Antibody variants against a DUF4242 domain-containing protein

The target is a DUF4242 domain-containing protein, with this sequence: MAKYLIIHALPAPVPMAQAEAVAKTAKSHSSADAYWVSSWVQLDDKGDVAKILCEWDAKDAAVLKNLLEAMKNAFPNFPVDGPYPMKKVDGESYR

The starting antibody Fv, numbered sequentially along each of VH and VL, is: VH: QVQLVQSGAEVKKPGASVKVSCKASGYTFPFQGMHWVRQAPGQGLEWMGYIVIYDGGTKYNEKFKGKATMTSDTSASTAYMELSSLRSDDTAVYYCARVGEGIFAFAYWGQGTTVTVSS VL: DIVMTQSPSTLSASVGDRVTITCKASQSVSNALAWYQQKPGKAPKLLISDASTLQSGVPSRFSGSGSGTEFTLTISSLQPDDFATYFCQQYLSAPLTFGQGTKLEIK

In silico complex, binder last:
Amino acid sequence: MAKYLIIHALPAPVPMAQAEAVAKTAKSHSSADAYWVSSWVQLDDKGDVAKILCEWDAKDAAVLKNLLEAMKNAFPNFPVDGPYPMKKVDGESYR
Amino acid sequence: QVQLVQSGAEVKKPGASVKVSCKASGYTFPFQGMHWVRQAPGQGLEWMGYIVIYDGGTKYNEKFKGKATMTSDTSASTAYMELSSLRSDDTAVYYCARVGEGIFAFAYWGQGTTVTVSS
Amino acid sequence: DIVMTQSPSTLSASVGDRVTITCKASQSVSNALAWYQQKPGKAPKLLISDASTLQSGVPSRFSGSGSGTEFTLTISSLQPDDFATYFCQQYLSAPLTFGQGTKLEIK
């Protein structure tokens, strides 16, 4: 399994409840081949959601591209950017 | 209790236009897209496209580009589809449809609007 | 465009029968496939999503299987309420496309 980032850069900020809809969709479509791990929610000055950064584990990028294509057709309100290959670098590893 | 309620049947002459409405309730309208699907008499279903309610962006099936125009009115929780330059082969039932919660298939449908184009 | 082809076009069956409707995609749609039931004068009703996930309120006699290019809707014991037209639909790639339908008639 490799790690990927998927970005939803919203055209205008939305309430947190709408970010939860994305989370619900990601959880319901997780599988052994593509699994939603966590998300970071970027907030604006008012506490509304501007961007959602989703961490996925997947067999390869193609599996995620198939899922993302279906998501774009079903939920066109949530732009999809990615998948981007990721590697975690732990600050504790550097002195 | 998601509901999609469409406008009533229309009879039009060739060359006219028609605007079908789809009033949504039971959910936060701007945060879901709206799809349109047509069914000609005795025929299968054809996806026409969708509108992004939030910003008015659209994606059309190429077959209906130039024929269909999708719009919305967020204050009225209503999506619209206008058909222009009507021809007899535009005679069909037109549905609005929305995907379900956490699924990519159409769980919610309007009741359909019959548009009849005849001389 | 992904072409969805259903077979048979018409199926005659009796109450209690096991029936099978197939749907073939012109290219892989993974599991991005739905089945709908439609009765005359009514909007389609979603039965199955993601090839095999039964929707809430749909009787357990309905089941779906398949992935990639071949999919099957099965009704294990046909009831009077099941005489309708059935459509498959892919939602992997735009334009979203439906099969031509299978009319299930009482014998």

All structures and binding outcomes here are computed predictions, not measurements.

The first variant makes the swap VH F29N in the starting design, and predicted binding is improved. In CDR-H1, the phenylalanine has no steady target contact, while the asparagine grazes target Q18, A21 and F75. Nearby, VH P30 now meets target Q18 and VH F31 reaches target L10 and F75, although VH Y54 loses target P11 and A12. The smaller residue may help mainly by letting its neighbours settle against the target. This variant becomes the parent, the design on which further swaps are made and judged.

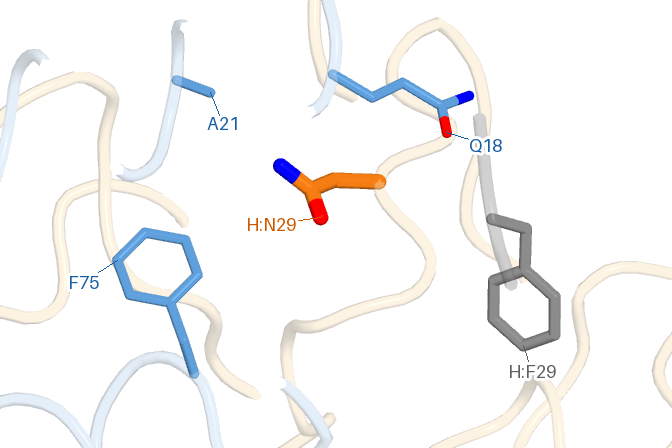
VH F29N, with the old binder laid onto the new pose, the old side chain in gray, the new in orange, and target Q18, A21 and F75 in blue. In every panel, a dashed line is a polar contact in that particular model; some don't hold up in repeat predictions, and the text doesn't count them.

VH V52L leaves predicted binding unchanged. Valine and leucine at this CDR-H2 position both rest against target P76 and N77. Either offers a nonpolar surface suited to a proline ring, and the extra carbon finds no new partner. The parent keeps valine.

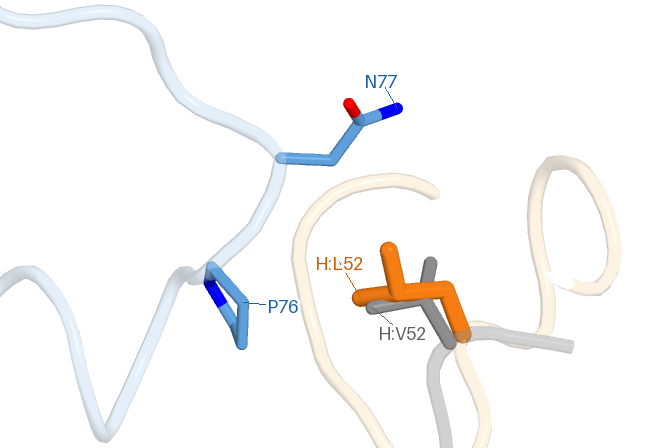
VH V52L beside target P76 and N77.

The swap VH T28H is predicted to be neutral. Neither threonine nor histidine makes steady contact with the target from this CDR-H1 position, which probably explains why a change in size and chemistry matters so little. Threonine stays.

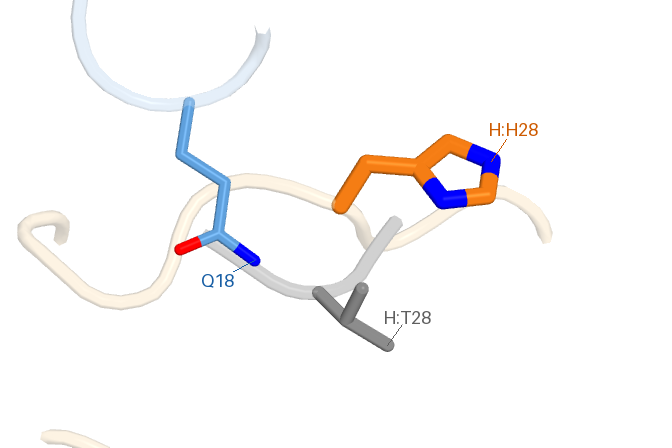
VH T28H, shown with target Q18.

With VH N29Q, the modelled interaction is about as strong as the parent's. Glutamine carries the same amide as asparagine on a longer arm, and it lies against target A21 and F75 where asparagine only brushes them. The closer contact brings no evident benefit, consistent with the idea that the earlier gain comes from replacing the bulky ring. The parent retains VH N29.

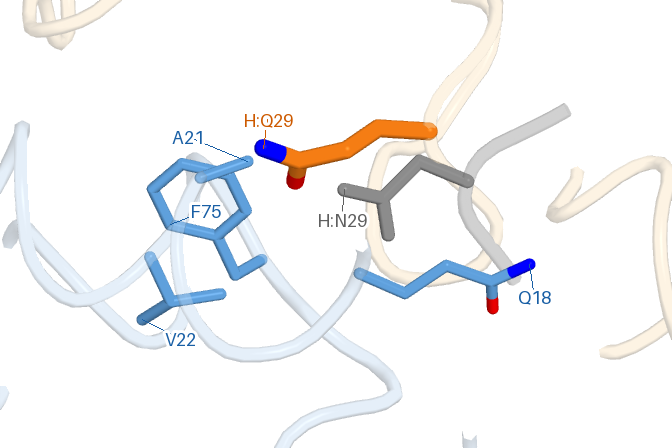
VH N29Q among target Q18, A21, V22 and F75.

VL A32Y gives a better predicted binder. Alanine at this CDR-L1 position has no steady target contact, whereas tyrosine reaches N66, L67 and A70 on a target helix. Its broad ring probably covers surface that a methyl group cannot reach, including the nonpolar side chains of target L67 and A70. The swap joins VH F29N in the parent.

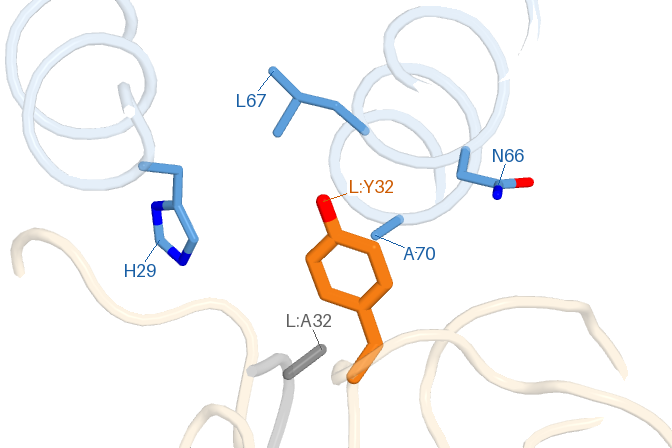
VL A32Y with target H29, N66, L67 and A70.

Predicted binding is reduced by VL L92F. The CDR-L3 leucine sits against target N66 and E69, and its backbone forms a hydrogen bond to target N73. Phenylalanine keeps only target N66, which VL Y32 in turn loses. Elsewhere, VH N29 gains a hydrogen bond to the backbone of target Q18, and VL D50 presses against target H29, but these do not compensate. The rigid ring may fit the helix less well than a branched chain. Leucine stays.

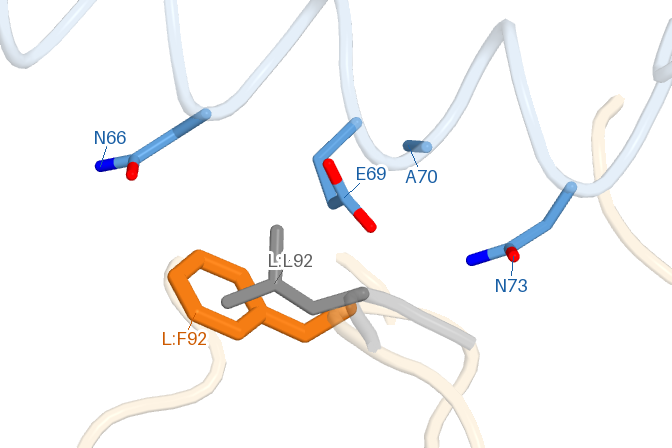
VL L92F next to target N66, E69, A70 and N73.

VH F31M is predicted to be harmless. The CDR-H1 phenylalanine touches target V14, Q18, F75, N77 and F78, and shares a backbone-to-backbone hydrogen bond with target N77. Methionine retains that bond and the contacts with target N77 and F78, giving up the rest. What remains may be enough, though the contacts do not show why the losses cost so little. The parent keeps phenylalanine.

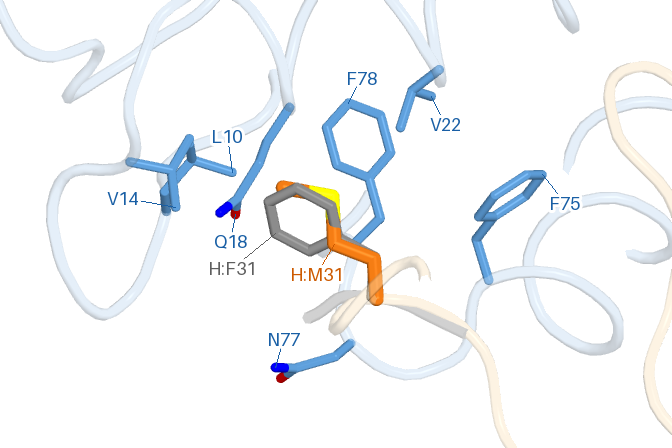
VH F31M surrounded by target L10, V14, Q18, V22, F75, N77 and F78.

The variant VL Y32F is neither a better nor a poorer predicted binder. Phenylalanine is tyrosine without the hydroxyl, and it covers the same target residues, N66, L67 and A70. This suggests that the ring supplies the benefit at this position and the hydroxyl adds little. Tyrosine remains in the parent.

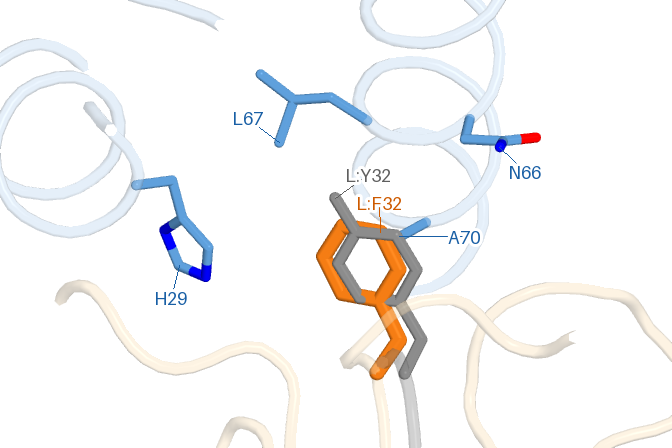
VL Y32F facing target H29, N66, L67 and A70.

With VL L96Y, the modelled interaction gets weaker. Both side chains contact target N73 from CDR-L3, but with tyrosine present, VL L92 in the same loop loses target E69. The larger residue finds no additional partner and may disturb how the loop lies along the target helix. The swap is not carried forward.

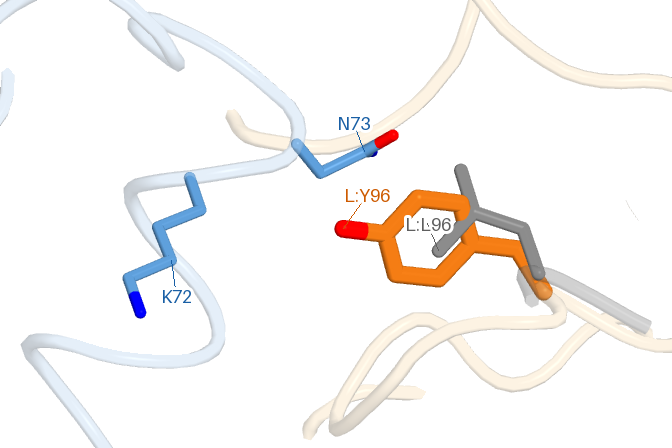
VL L96Y near target K72 and N73.

Predicted binding is unchanged by VH G33A. Glycine in CDR-H1 only skims target A74 and P76, while alanine rests on the proline and forms a backbone-to-backbone hydrogen bond with target A74. VH H35 also gains a hydrogen bond to the backbone of target N73, but VH F31 loses its backbone bond with target N77. The gains and the loss may roughly cancel. The parent keeps glycine.

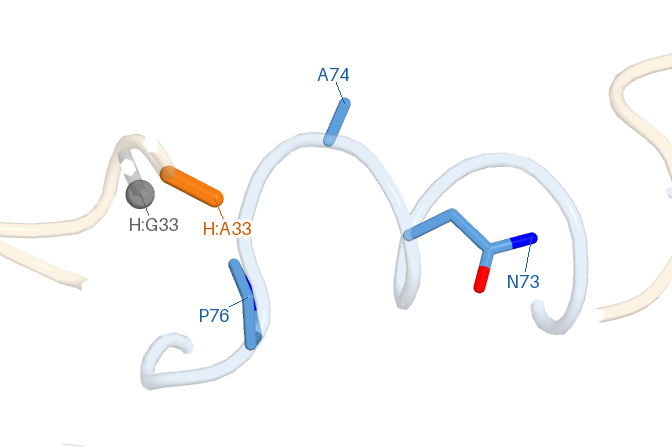
VH G33A alongside target N73, A74 and P76.

VL L92N is predicted to be deleterious. Leucine's contacts with target N66 and E69 and its backbone hydrogen bond to target N73 give way to glancing contacts with those residues and target A70. Asparagine is close to leucine in size, but its amide forms no steady hydrogen bond despite the polar neighbours. Since phenylalanine also fares worse, the position seems to need both leucine's shape and its nonpolar character. The parent is unaltered.

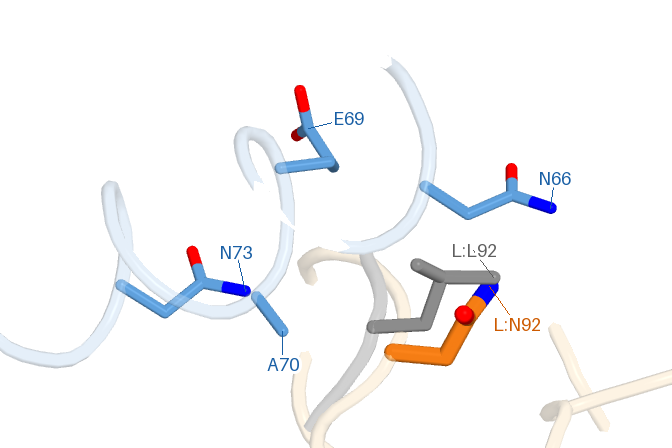
VL L92N with target N66, E69, A70 and N73.

VL Y32L makes a poorer predicted binder. Where tyrosine spans target N66, L67 and A70, leucine reaches only A70. VL L92 also loses target E69 and its backbone hydrogen bond to target N73, while VL D50 gains contact with target H29. Being hydrophobic is apparently not enough here: the flat ring shared by tyrosine and phenylalanine covers more of the helix and may steady the adjacent CDR-L3. Tyrosine is retained.

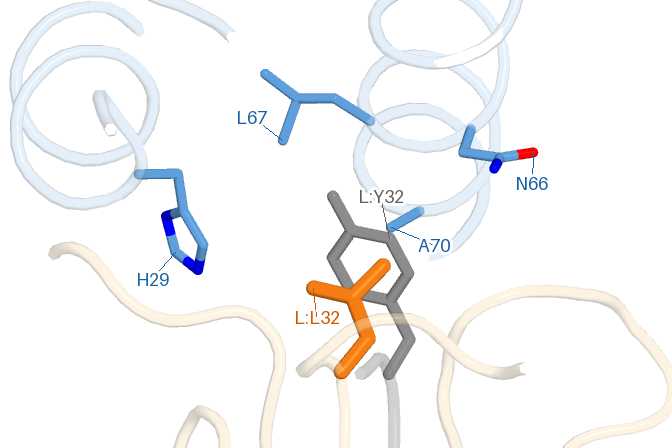
VL Y32L opposite target H29, N66, L67 and A70.

The swap VH V52Q is predicted to be harmful. Glutamine touches target P76 and N77 just as valine does, and across the interface VL L92 loses target E69. The local contacts do not explain the outcome. Given that leucine is tolerated, one possibility is that a polar amide is a poorer partner for the proline ring than a hydrocarbon is. Valine stays.

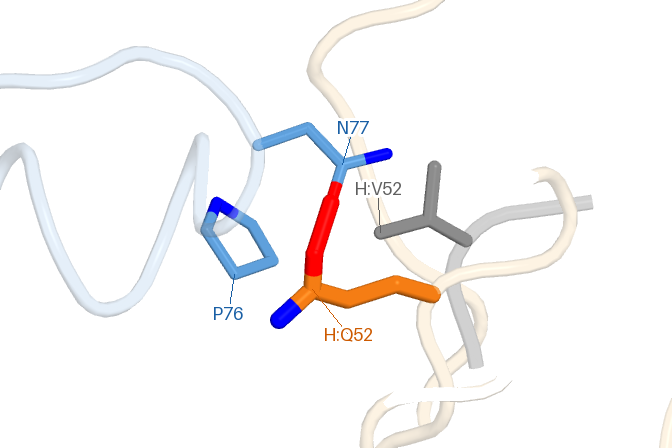
VH V52Q against target P76 and N77.

With VH F104L, the modelled interaction gets stronger. The CDR-H3 phenylalanine contacts target T25 and H29 on one helix, L67, A70, M71 and A74 on another, and F75 just beyond. Leucine keeps only target T25, H29, A70 and M71, and VL L92 loses target E69. However, new hydrogen bonds appear, joining the backbones of VH G33 and target A74, VH H35 and the backbone of target N73, and the VL Y91 backbone and target N73. A smaller hydrophobic residue between the helices may let the surrounding loops seat more closely, even as it touches less of the target itself. The parent now carries this swap along with VH F29N and VL A32Y.

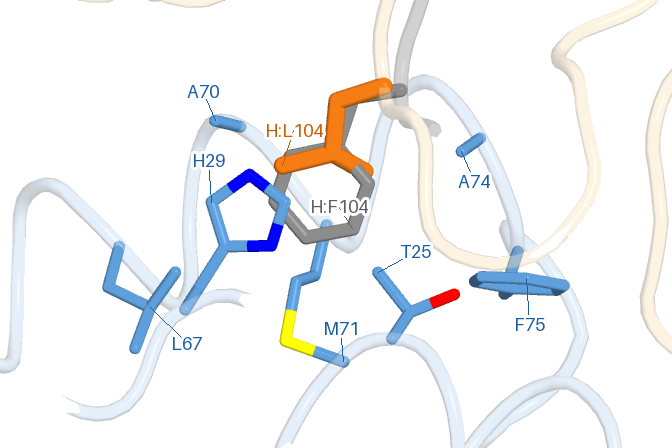
VH F104L among target T25, H29, L67, A70, M71, A74 and F75.

VH F31W is predicted to be neutral. In the current parent, phenylalanine contacts target L10, V14, F75, N77 and F78. Tryptophan keeps these and extends to target Q18, A19 and V22, but lacks the backbone-to-backbone hydrogen bond with target N77. The site seems roomy enough for a larger ring, with the added surface perhaps offset by the lost bond. Phenylalanine stays.

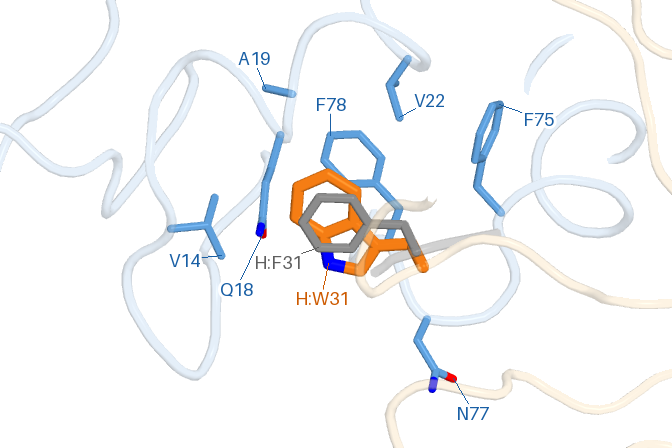
VH F31W with target V14, Q18, A19, V22, F75, N77 and F78.

VL L96G reduces predicted binding. Leucine leans on target N73, whereas glycine, having no side chain, makes no steady target contact and may also loosen CDR-L3. Taken with the tyrosine variant, this suggests that a medium-sized side chain fits the space. The parent keeps leucine.

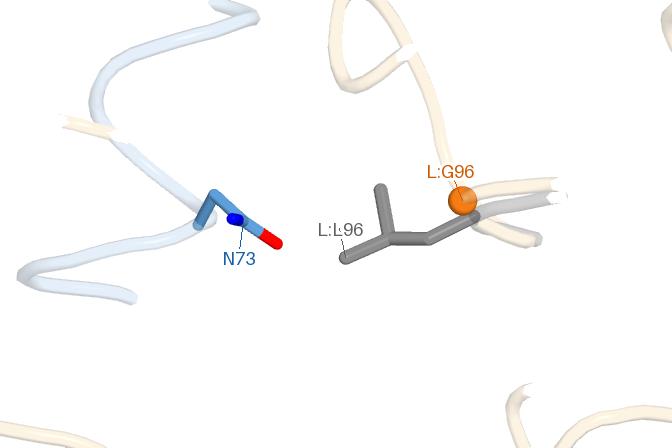
VL L96G beside target N73.

For VH D55Q, predicted binding is unchanged. The CDR-H2 aspartate forms a hydrogen bond to target N77. Glutamine also bonds to that residue and lies against it, while VH F31 loses its backbone bond to the same asparagine. A negative charge therefore seems unnecessary, as a neutral amide can serve as the partner. The swap is not adopted.

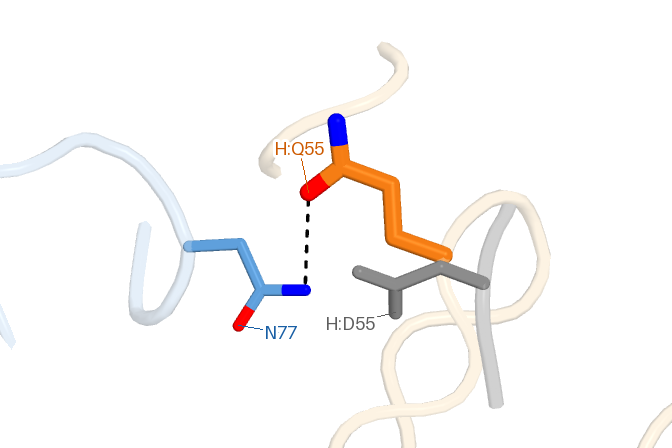
VH D55Q next to target N77.

The best design overall carries VH F29N/F104L and VL A32Y, and it is a far better predicted binder than the start, with a confidently modelled interface. Its sequence is: VH: QVQLVQSGAEVKKPGASVKVSCKASGYTNPFQGMHWVRQAPGQGLEWMGYIVIYDGGTKYNEKFKGKATMTSDTSASTAYMELSSLRSDDTAVYYCARVGEGILAFAYWGQGTTVTVSS VL: DIVMTQSPSTLSASVGDRVTITCKASQSVSNYLAWYQQKPGKAPKLLISDASTLQSGVPSRFSGSGSGTEFTLTISSLQPDDFATYFCQQYLSAPLTFGQGTKLEIK

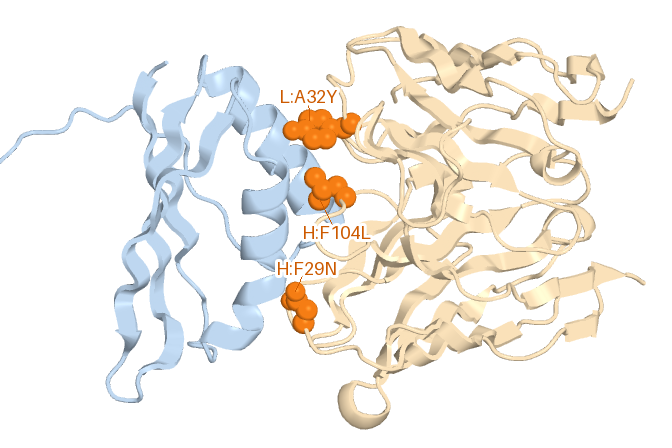
The whole final complex, with the target in pale blue, the binder in pale orange, and the side chains changed by VH F29N/F104L and VL A32Y as orange spheres.

On the target's helices, the predictions favor largely nonpolar side chains of well-matched size. At VH 104, facing target T25, H29, A70 and M71, leucine is preferred to phenylalanine. VL 32 calls for an aromatic ring, tyrosine or phenylalanine, across target N66, L67 and A70. Leucine is the favored residue among those tried at VL 92 and VL 96, beside target N66 and N73.

Against the target's loops, the predictions favor valine or leucine at VH 52, next to target P76. They accept phenylalanine, methionine or tryptophan at VH 31, and aspartate or glutamine at VH 55 as a hydrogen-bond partner for target N77. At VH 29, asparagine or glutamine is preferred to phenylalanine. The modelled interface also includes hydrogen bonds from VH G33, VH H35, VL Y91 and VL L92 to target N73 or A74, from the VH G102 backbone to target S28, and from VL D50 to target H29, although no variant isolates their individual worth.

The predictions argue against alanine or leucine at VL 32, phenylalanine or asparagine at VL 92, tyrosine or glycine at VL 96, and glutamine at VH 52. They do not reward extra contact for its own sake, and tend to favor side chains that fill the available space while leaving neighbouring contacts and hydrogen bonds free to form.